# Editing a minibinder against a NadR-type adenylyltransferase

The starting design is a 68-residue helical minibinder, modelled against a NadR-type nicotinamide-nucleotide adenylyltransferase from the Bacteroidota/Chlorobiota group.

Target sequence: MLKIAITGPESVGKSTLTKQLAEYFHGRFITEYARDYVANLPRHYTYEDVEVIARKQMSQYDACNVAVHPVYPAVFFDTFLMITKVWFTHVWQRQPDWLDAAIRQRPMDLYLLCAPDLPWEADDVRENGKIRESLFLAYKKELEHYGQKYVIIAGSGLQRTENAIQEVKKLGVQLSLNTEIQTL

Starting binder: NIKELIKKYYFTGEIKDALALKKEIYKVTKGKMTNKEFLKLFREAVKEDVSDTEIFMIFGMVLPAGNQ

Predicted starting complex, target first:
């Protein structure tokens, strides 16, 4: 069973993409816990609330490792610990001491890093200090820091979905070749 | 104007713009803006389809922490 995370600053399309991938591959879809959790808090969120989110992401991952016959060829995560790692850094410039180990213990077979769409442009376009571009680079840097396999998914709508499908297919072919080599 | 400051920080990413937005939110709402109210203002100010989670992350230093 492949474990694939969809990450990046791309927003509304990530959940749609994740669902479309799960449907195409007859896989499992793991929803983003943070969206409803934070939106429904009766107060503003804190550092500890992001810790709760990270621990839920860990629990969702660990539940996929229960020893049962694989019913699904793949599990698609709508975000994972890379988003919470960047979140801690962006807001507080620090992180829980357990987070690095949590990430290293829970590798994905592939991260699909969504590139931002065309940035929103002001009339003066020369230097677009673009916070979404900065976050994209932060996600990329963290994926490289942890040595996680990732591919950048460009485009939007159906083009993005088709690009993502091809990358997951490539992964499936590569893993089949590696399994064949090991059995020989 | 909160919406204009939202656009400015979102577009610039500059800490000074985040602080200006934070001050204006406190001035207008006395720290009582809910997460859902902020999402609405963001959606009115910025036409890009940004996820709720990304909005909360981007503006995390602007919104009051804890029970307010």
């Amino acid at each position: 069973m492949l474990k694939i995370a969809i990450t990046g600053p791309e927003s509304v399309g990530k959940s749609t993409l994740t669902k479309q991938l799960a449907e195409y591959f007859h896989g499992r879809f793991i929803t983003e816990y943070a969206r409803d959790y934070v939106a429904n808090l009766p107060r503003h969120y804190t550092y500890e609330d992001v810790e709760v989110i990270a621990r839920k992401q860990m629990s969702q991952y660990d539940a996929c490792n229960v020893a049962v016959h694989p019913v699904y060829p793949a599990v698609f995560f709508d975000t994972f610990l890379m988003i919470t790692k960047v979140w801690f850094t962006h807001v507080w410039q620090r992180q829980p001491d357990w987070l690095d180990a949590a990430i290293r213990q829970r590798p994905m077979d592939l991260y699909l890093l969504c590139a931002p769409d065309l940035p929103w442009e002001a009339d003066d376009v020369r230097e677009n200090g673009k916070i979404r571009e900065s976050l994209f680079l932060a996600y990329k840097k963290e994926l490289e820091h942890y040595g996680q396999k990732y591919v950048i998914i460009a485009g939007s709508g159906l083009q993005r979905t088709e690009n993502a499908i091809q990358e997951v297919k490539k992964l499936g072919v590569q893993l089949s070749l590696n399994t064949e080599i090991q059995t020989l | 104007n909160i919406k204009e400051l939202i656009k400015k920080y979102y577009f610039t990413g500059e800490i000074k713009d985040a602080l200006a937005l934070k001050k204006e939110i406190y001035k207008v709402t006395k720290g009582k803006m809910t997460n859902k109210e902020f999402l609405k203002l963001f959606r009115e100010a910025v036409k890009e389809d940004v996820s709720d989670t990304e909005i909360f992350m981007i503006f995390g230093m602007v919104l009051p922490a804890g029970n307010q």

The structures and effects described here come from computational modelling and have not been checked by experiment.

Helix 4 of the binder lies across the middle of the site. Its T53 and M57 rest on target W87, F56 meets target V38 and Y45, and I58 sits against target I131 and L135. On one flank, binder Y9, Y10 and F11 cover the target's N128 to R132 stretch, while binder E48 and E54 form salt bridges with R132. On the other, binder N35 hydrogen-bonds to target H44 and the backbone of target R43.

Every edit changes a binder residue, and each variant is built on and compared with the current lead, initially the starting design.

## Helices 1 and 2

The first variant, Y10W, is predicted to be neutral. Tyrosine and tryptophan both lie against target R132, and either aromatic face is a reasonable partner for an arginine. The larger ring finds no new partner, while contacts elsewhere are traded: binder M57 reaches target H90, but hydrogen bonds to target H44 disappear. The lead keeps Y10.

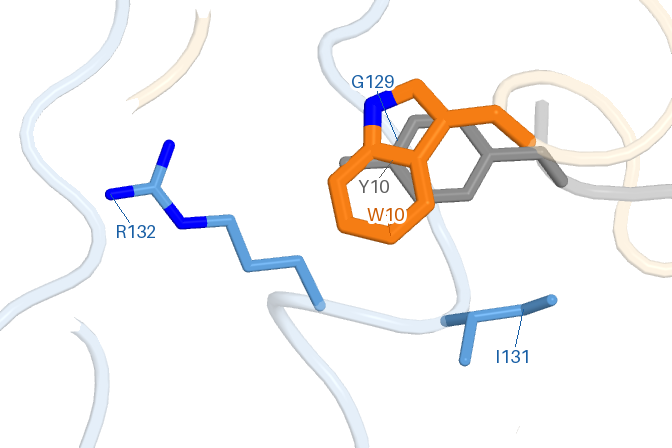
Y10W beside target G129, I131 and R132, with the old side chain in gray, the new one in orange and target residues in blue. Here and below, any dashes link polar atoms that lie close in one sampled model; the description keeps to bonds found in a majority of the models.

K27R with T29S is expected to make no real difference. Both are conservative swaps in helix 2, and neither position holds a lasting contact with the target before or after. The model loses the bond from binder N35 to target H44 and the packing of binder F56 against target Y45, apparently at little cost. The pair is not kept.

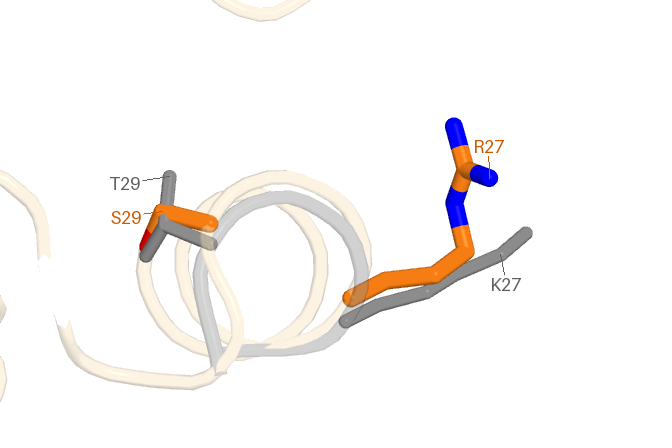
K27R and T29S, with no target residue close enough to be drawn.

Combining K7N and F11M in helix 1 is also predicted to be neutral. Position 7 stays clear of the target. F11 leans on target N128, whereas methionine settles against G129 and makes a backbone-to-backbone hydrogen bond with target K130. Such a bond needs no particular side chain, and here it comes with no net gain, so the lead stays as it is.

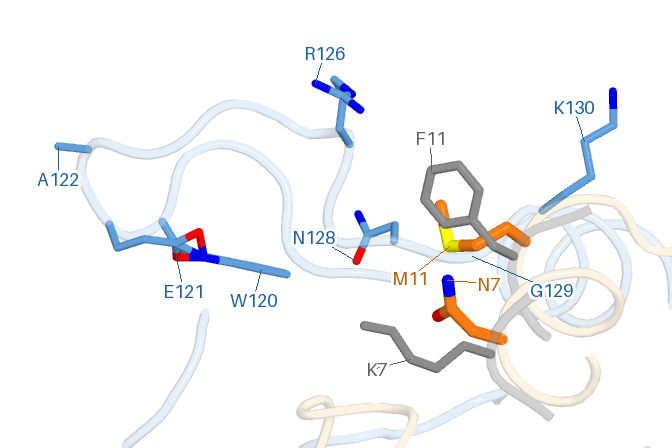
F11M and K7N, with target residues including R126, N128, G129 and K130.

## Helix 3, the following loop and helix 4

N35H together with D49I is expected to hurt badly. The model can no longer place the binder with confidence, so there are no new contacts to interpret. N35 had supplied hydrogen bonds at target R43 and H44, and D49 had rested against target V12. A rigid imidazole may fit the first site poorly, or a branched hydrocarbon may be a poor substitute for the loop's carboxylate. This variant cannot separate the two, and both are discarded.

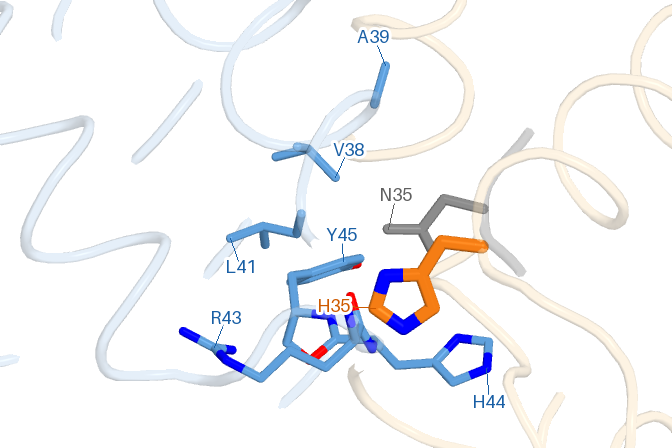
N35H near target V38, R43, H44 and Y45, with the variant laid onto the earlier design's pose.

For M57I, the predicted effect is neutral. Methionine lies on target W87, and isoleucine keeps that contact while adding target I83, H90 and L135. Both side chains suit this largely hydrophobic patch. Binder M33 and N35 lose their hydrogen bonds to target H44, although binder L63 gains one. The wider packing brings no overall advantage, and M57 stays.

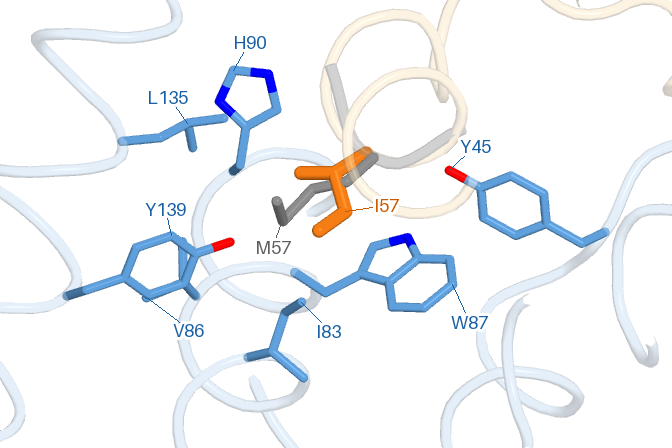
M57I among target I83, V86, W87, H90 and L135.

## The helix 1 flank and nearby positions

Y10D paired with F11Y is predicted to be strongly deleterious, and leaves no reliable pose. The original rings lay against target R132 and N128. Aspartate might look like a natural partner for arginine, but it removes the broad surface that tyrosine and tryptophan both offer. That is a plausible cause, though the added hydroxyl at position 11 cannot be excluded. Neither edit is kept.

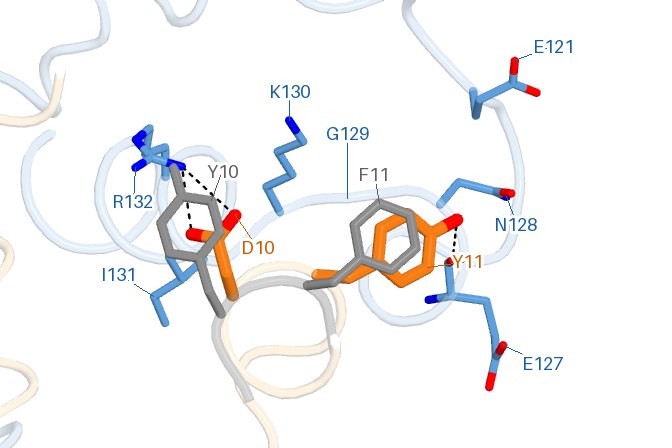
Y10D and F11Y beside the target's E127 to R132 stretch.

On its own, K27R is expected to neither help nor hurt. It preserves the positive charge at a position that does not engage the target, consistent with its earlier pairing with T29S. The lead retains lysine.

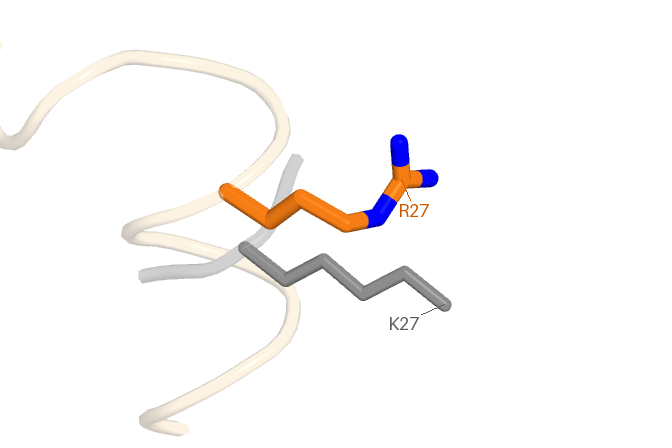
K27R, with no target residue near enough to show.

F11T with D49E is predicted to be neutral as well. Threonine gives up the ring's contact with target N128 and only grazes target R126 and K130. Glutamate moves the loop's contact from target V12 to S11, and binder E54 gains a salt bridge with target K14. Taken with the methionine variant, this suggests that position 11 need not be aromatic. The lead is unchanged.

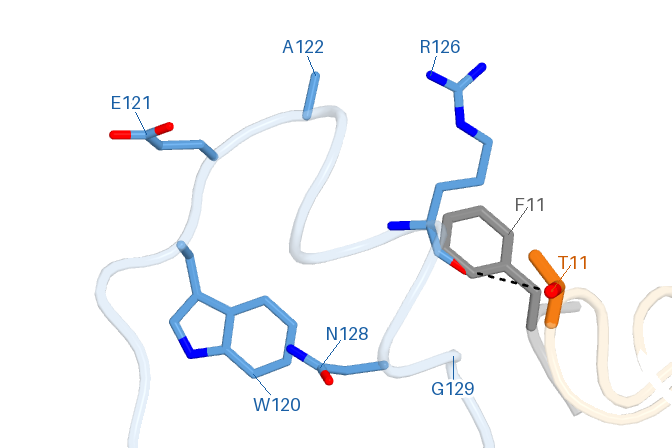
F11T near target W120, E121, R126, N128 and G129.

The combination of Y10R and E54I is expected to hurt severely, with no dependable pose emerging. Y10 had covered target R132, while E54 touched target P9 and formed a salt bridge with that same arginine. The edits put a positive charge where the ring was and remove a compensating negative one. Either could make this basic region less hospitable, but their shares are unknown, and both are dropped.

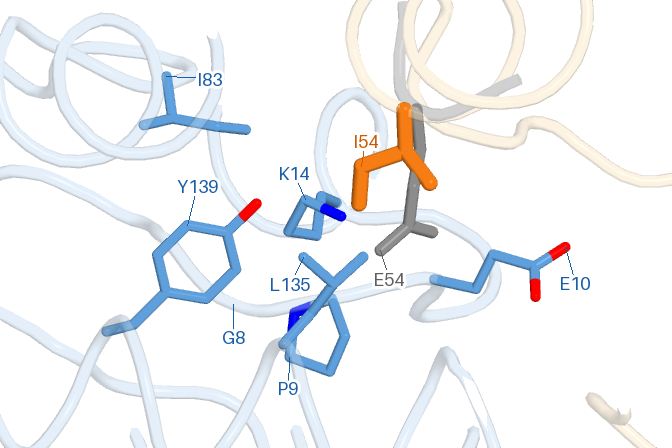
E54I among target P9, E10, K14, I83, L135 and Y139.

I15E, in helix 2, is predicted to have a neutral effect. Neither residue makes a persistent target contact. Binder E54 picks up a hydrogen bond to target Y139 and some contacts around target H44 and Y45 fade, but nothing at position 15 directly explains these shifts. I15 remains.

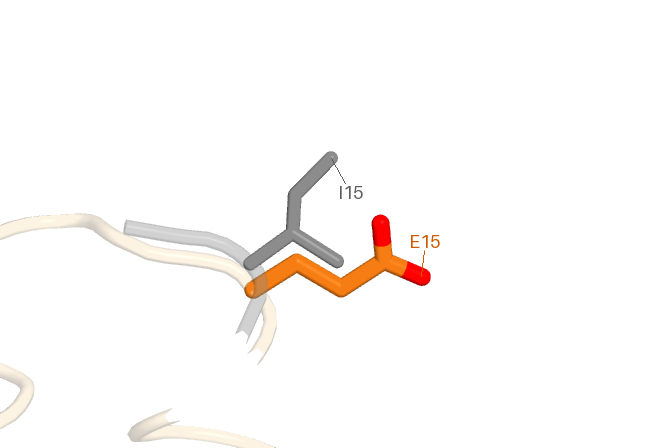
I15E, with no target residue within drawing distance.

## The loops around target S11 and H44

D49E with G66A is expected to leave things much as they are. Glutamate rests on target V12 just as aspartate did. Near the binder's C terminus, alanine only brushes target H44, Y45 and T46, much like the glycine it replaces. Neither edit is adopted.

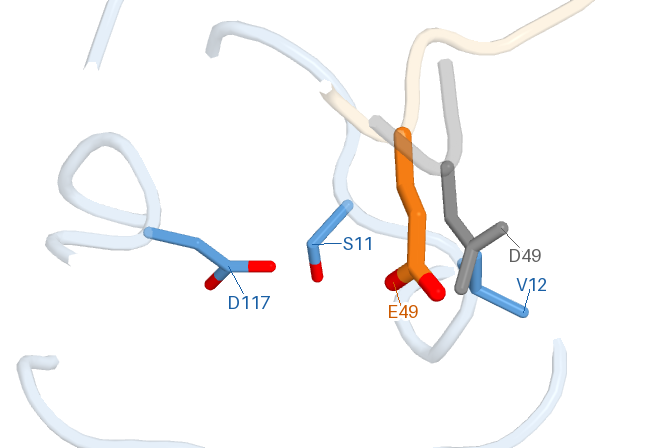
D49E beside target S11, V12 and D117.

Alone, D49E is again predicted to be neutral. This time the longer side chain leaves target V12 and makes only glancing contact with E10 and S11. Its placement varies among the glutamate variants, which suggests that an acid is tolerated here without one exact packing arrangement. The lead keeps D49.

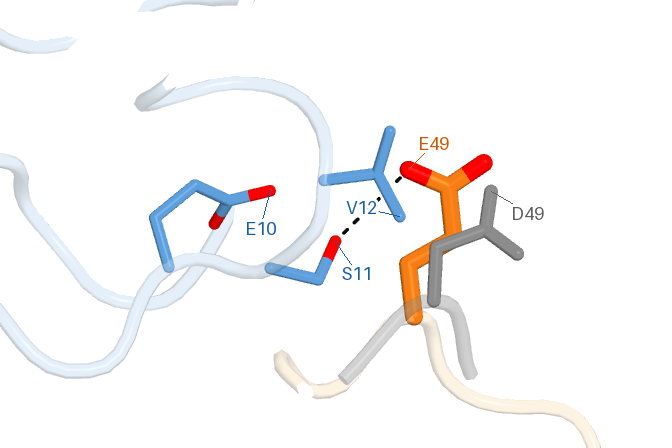
D49E next to target E10, S11 and V12.

N35Q is predicted to be strongly beneficial. Asparagine bonded to target H44 and the backbone of R43. Glutamine, one methylene longer, hydrogen-bonds to the backbones of target V38, R43 and Y45, and nestles against V38, H44 and Y45. The likely explanation is reach: the same amide can now engage more of the exposed backbone around this loop. Across the interface, binder Y10 gains a backbone bond with target K130, although binder M33 and I58 lose theirs to target H44 and H90. This variant becomes the current lead.

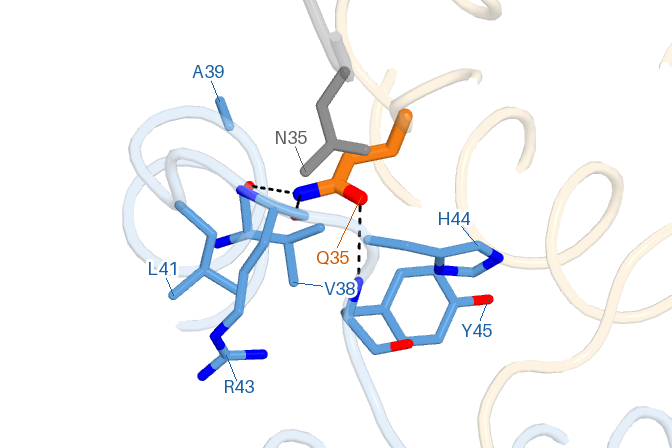
N35Q among target V38, A39, L41, R43, H44 and Y45.

On that new background, D49T is expected to hurt considerably. Aspartate touched target S11, whereas threonine touches both S11 and V12 and adds a backbone bond with S11. However, the whole binder shifts. Binder Y10 and F11 lose their backbone bonds with target K130, and binder R43 approaches the like-charged target R35, even as binder D52 pairs with it. Since glutamate was tolerated on the earlier lead, the loss of the carboxylate or the introduction of branching near the backbone may be responsible. D49 stays.

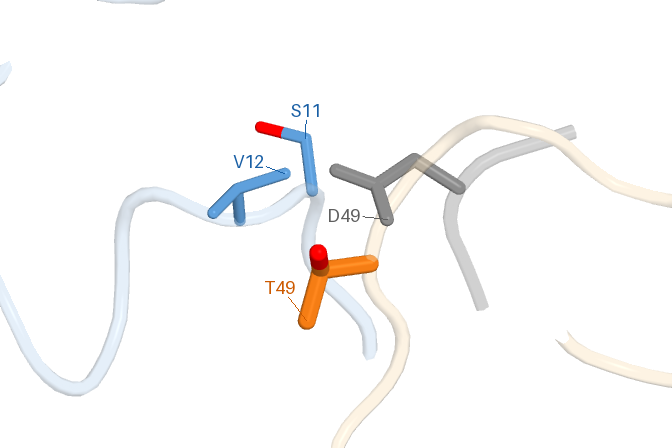
D49T against target S11 and V12.

## The end of helix 4

G60I with M61H is predicted to be highly deleterious. The backbone of G60 had bonded to target Y45. Isoleucine bonds to H44 instead and presses against target H44, Y45, V91 and W92, while histidine loses methionine's hold on target H90 and V91. The binder moves, pulling Y9 and Y10 away from contacts on the target's G129 to I131 stretch. Added bulk at 60 may lever the helix out of place, or the lost hydrophobic contact at 61 may matter more. Neither edit is carried forward.

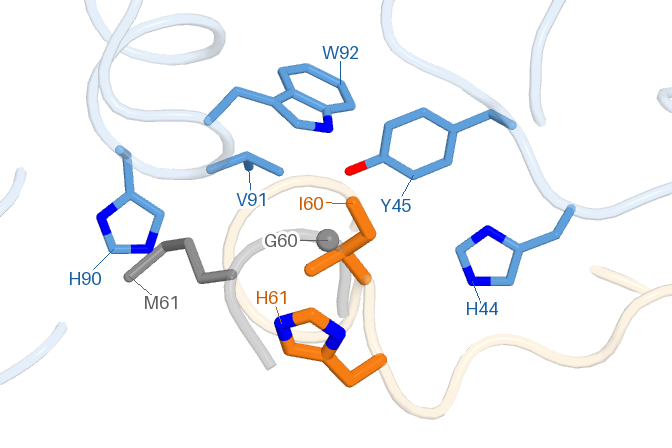
G60I and M61H near target H44, Y45, H90, V91 and W92.

L63M with P64E is expected to help. Position 63 loses its backbone bond to target H44, and methionine finds no regular partner. P64 only skimmed H44, whereas glutamate lies against target V91 and W92, presumably through its aliphatic stem. Replacing proline may also let the helix end settle differently. Binder E54 gains a salt bridge with target K14, while binder Q35 loses its bond to the target Y45 backbone. The contacts point toward position 64, but neither edit is tested alone, and both enter the lead.

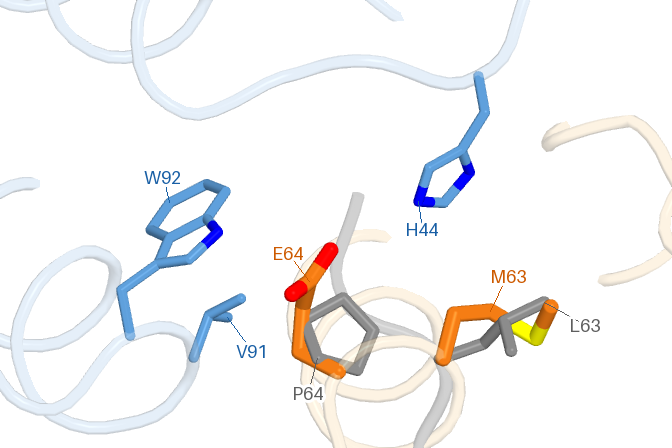
P64E and L63M with target H44, V91 and W92.

## What this target wants

The best design overall carries N35Q, L63M and P64E. It is predicted to be a large improvement on the start, with a confidently modelled interface.

Final binder: NIKELIKKYYFTGEIKDALALKKEIYKVTKGKMTQKEFLKLFREAVKEDVSDTEIFMIFGMVMEAGNQ

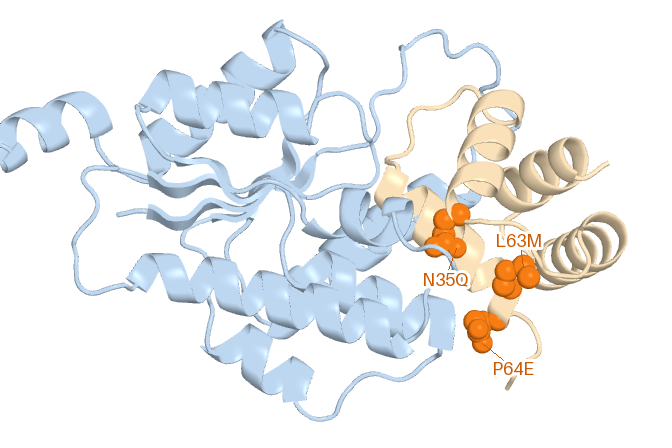
The final complex, with the target in pale blue, the binder in pale orange and side chains that differ from the start as orange spheres.

The predictions most clearly favor glutamine at binder position 35, where its amide reaches the target R43 backbone and its side chain fits against target V38, H44 and Y45. They also favor an acid at 49. In the final model, D49 hydrogen-bonds to the backbones of target S11 and V12, despite the nearby negative charge of target E10.

Helix 4 supplies the central packing. Position 57 accepts methionine or isoleucine against target W87, flanked by binder T53, F56 and I58, which were never varied. Retaining E54 near target K14 and Y139, a small G60 and a hydrophobic M61 looks prudent, though that evidence comes from paired edits. M63 and E64 are favored as a pair. In helix 1, an aromatic at 10 appears to suit target R132, while position 11 is more permissive.

The predictions argue against threonine at 49 and cast suspicion on a charge at 10, histidine at 35 or 61, and isoleucine at 49, 54 or 60. The helix 2 edits offer no gain, and extra local contacts are a poor bargain when they come with a shifted pose and a loosened helix 1 flank.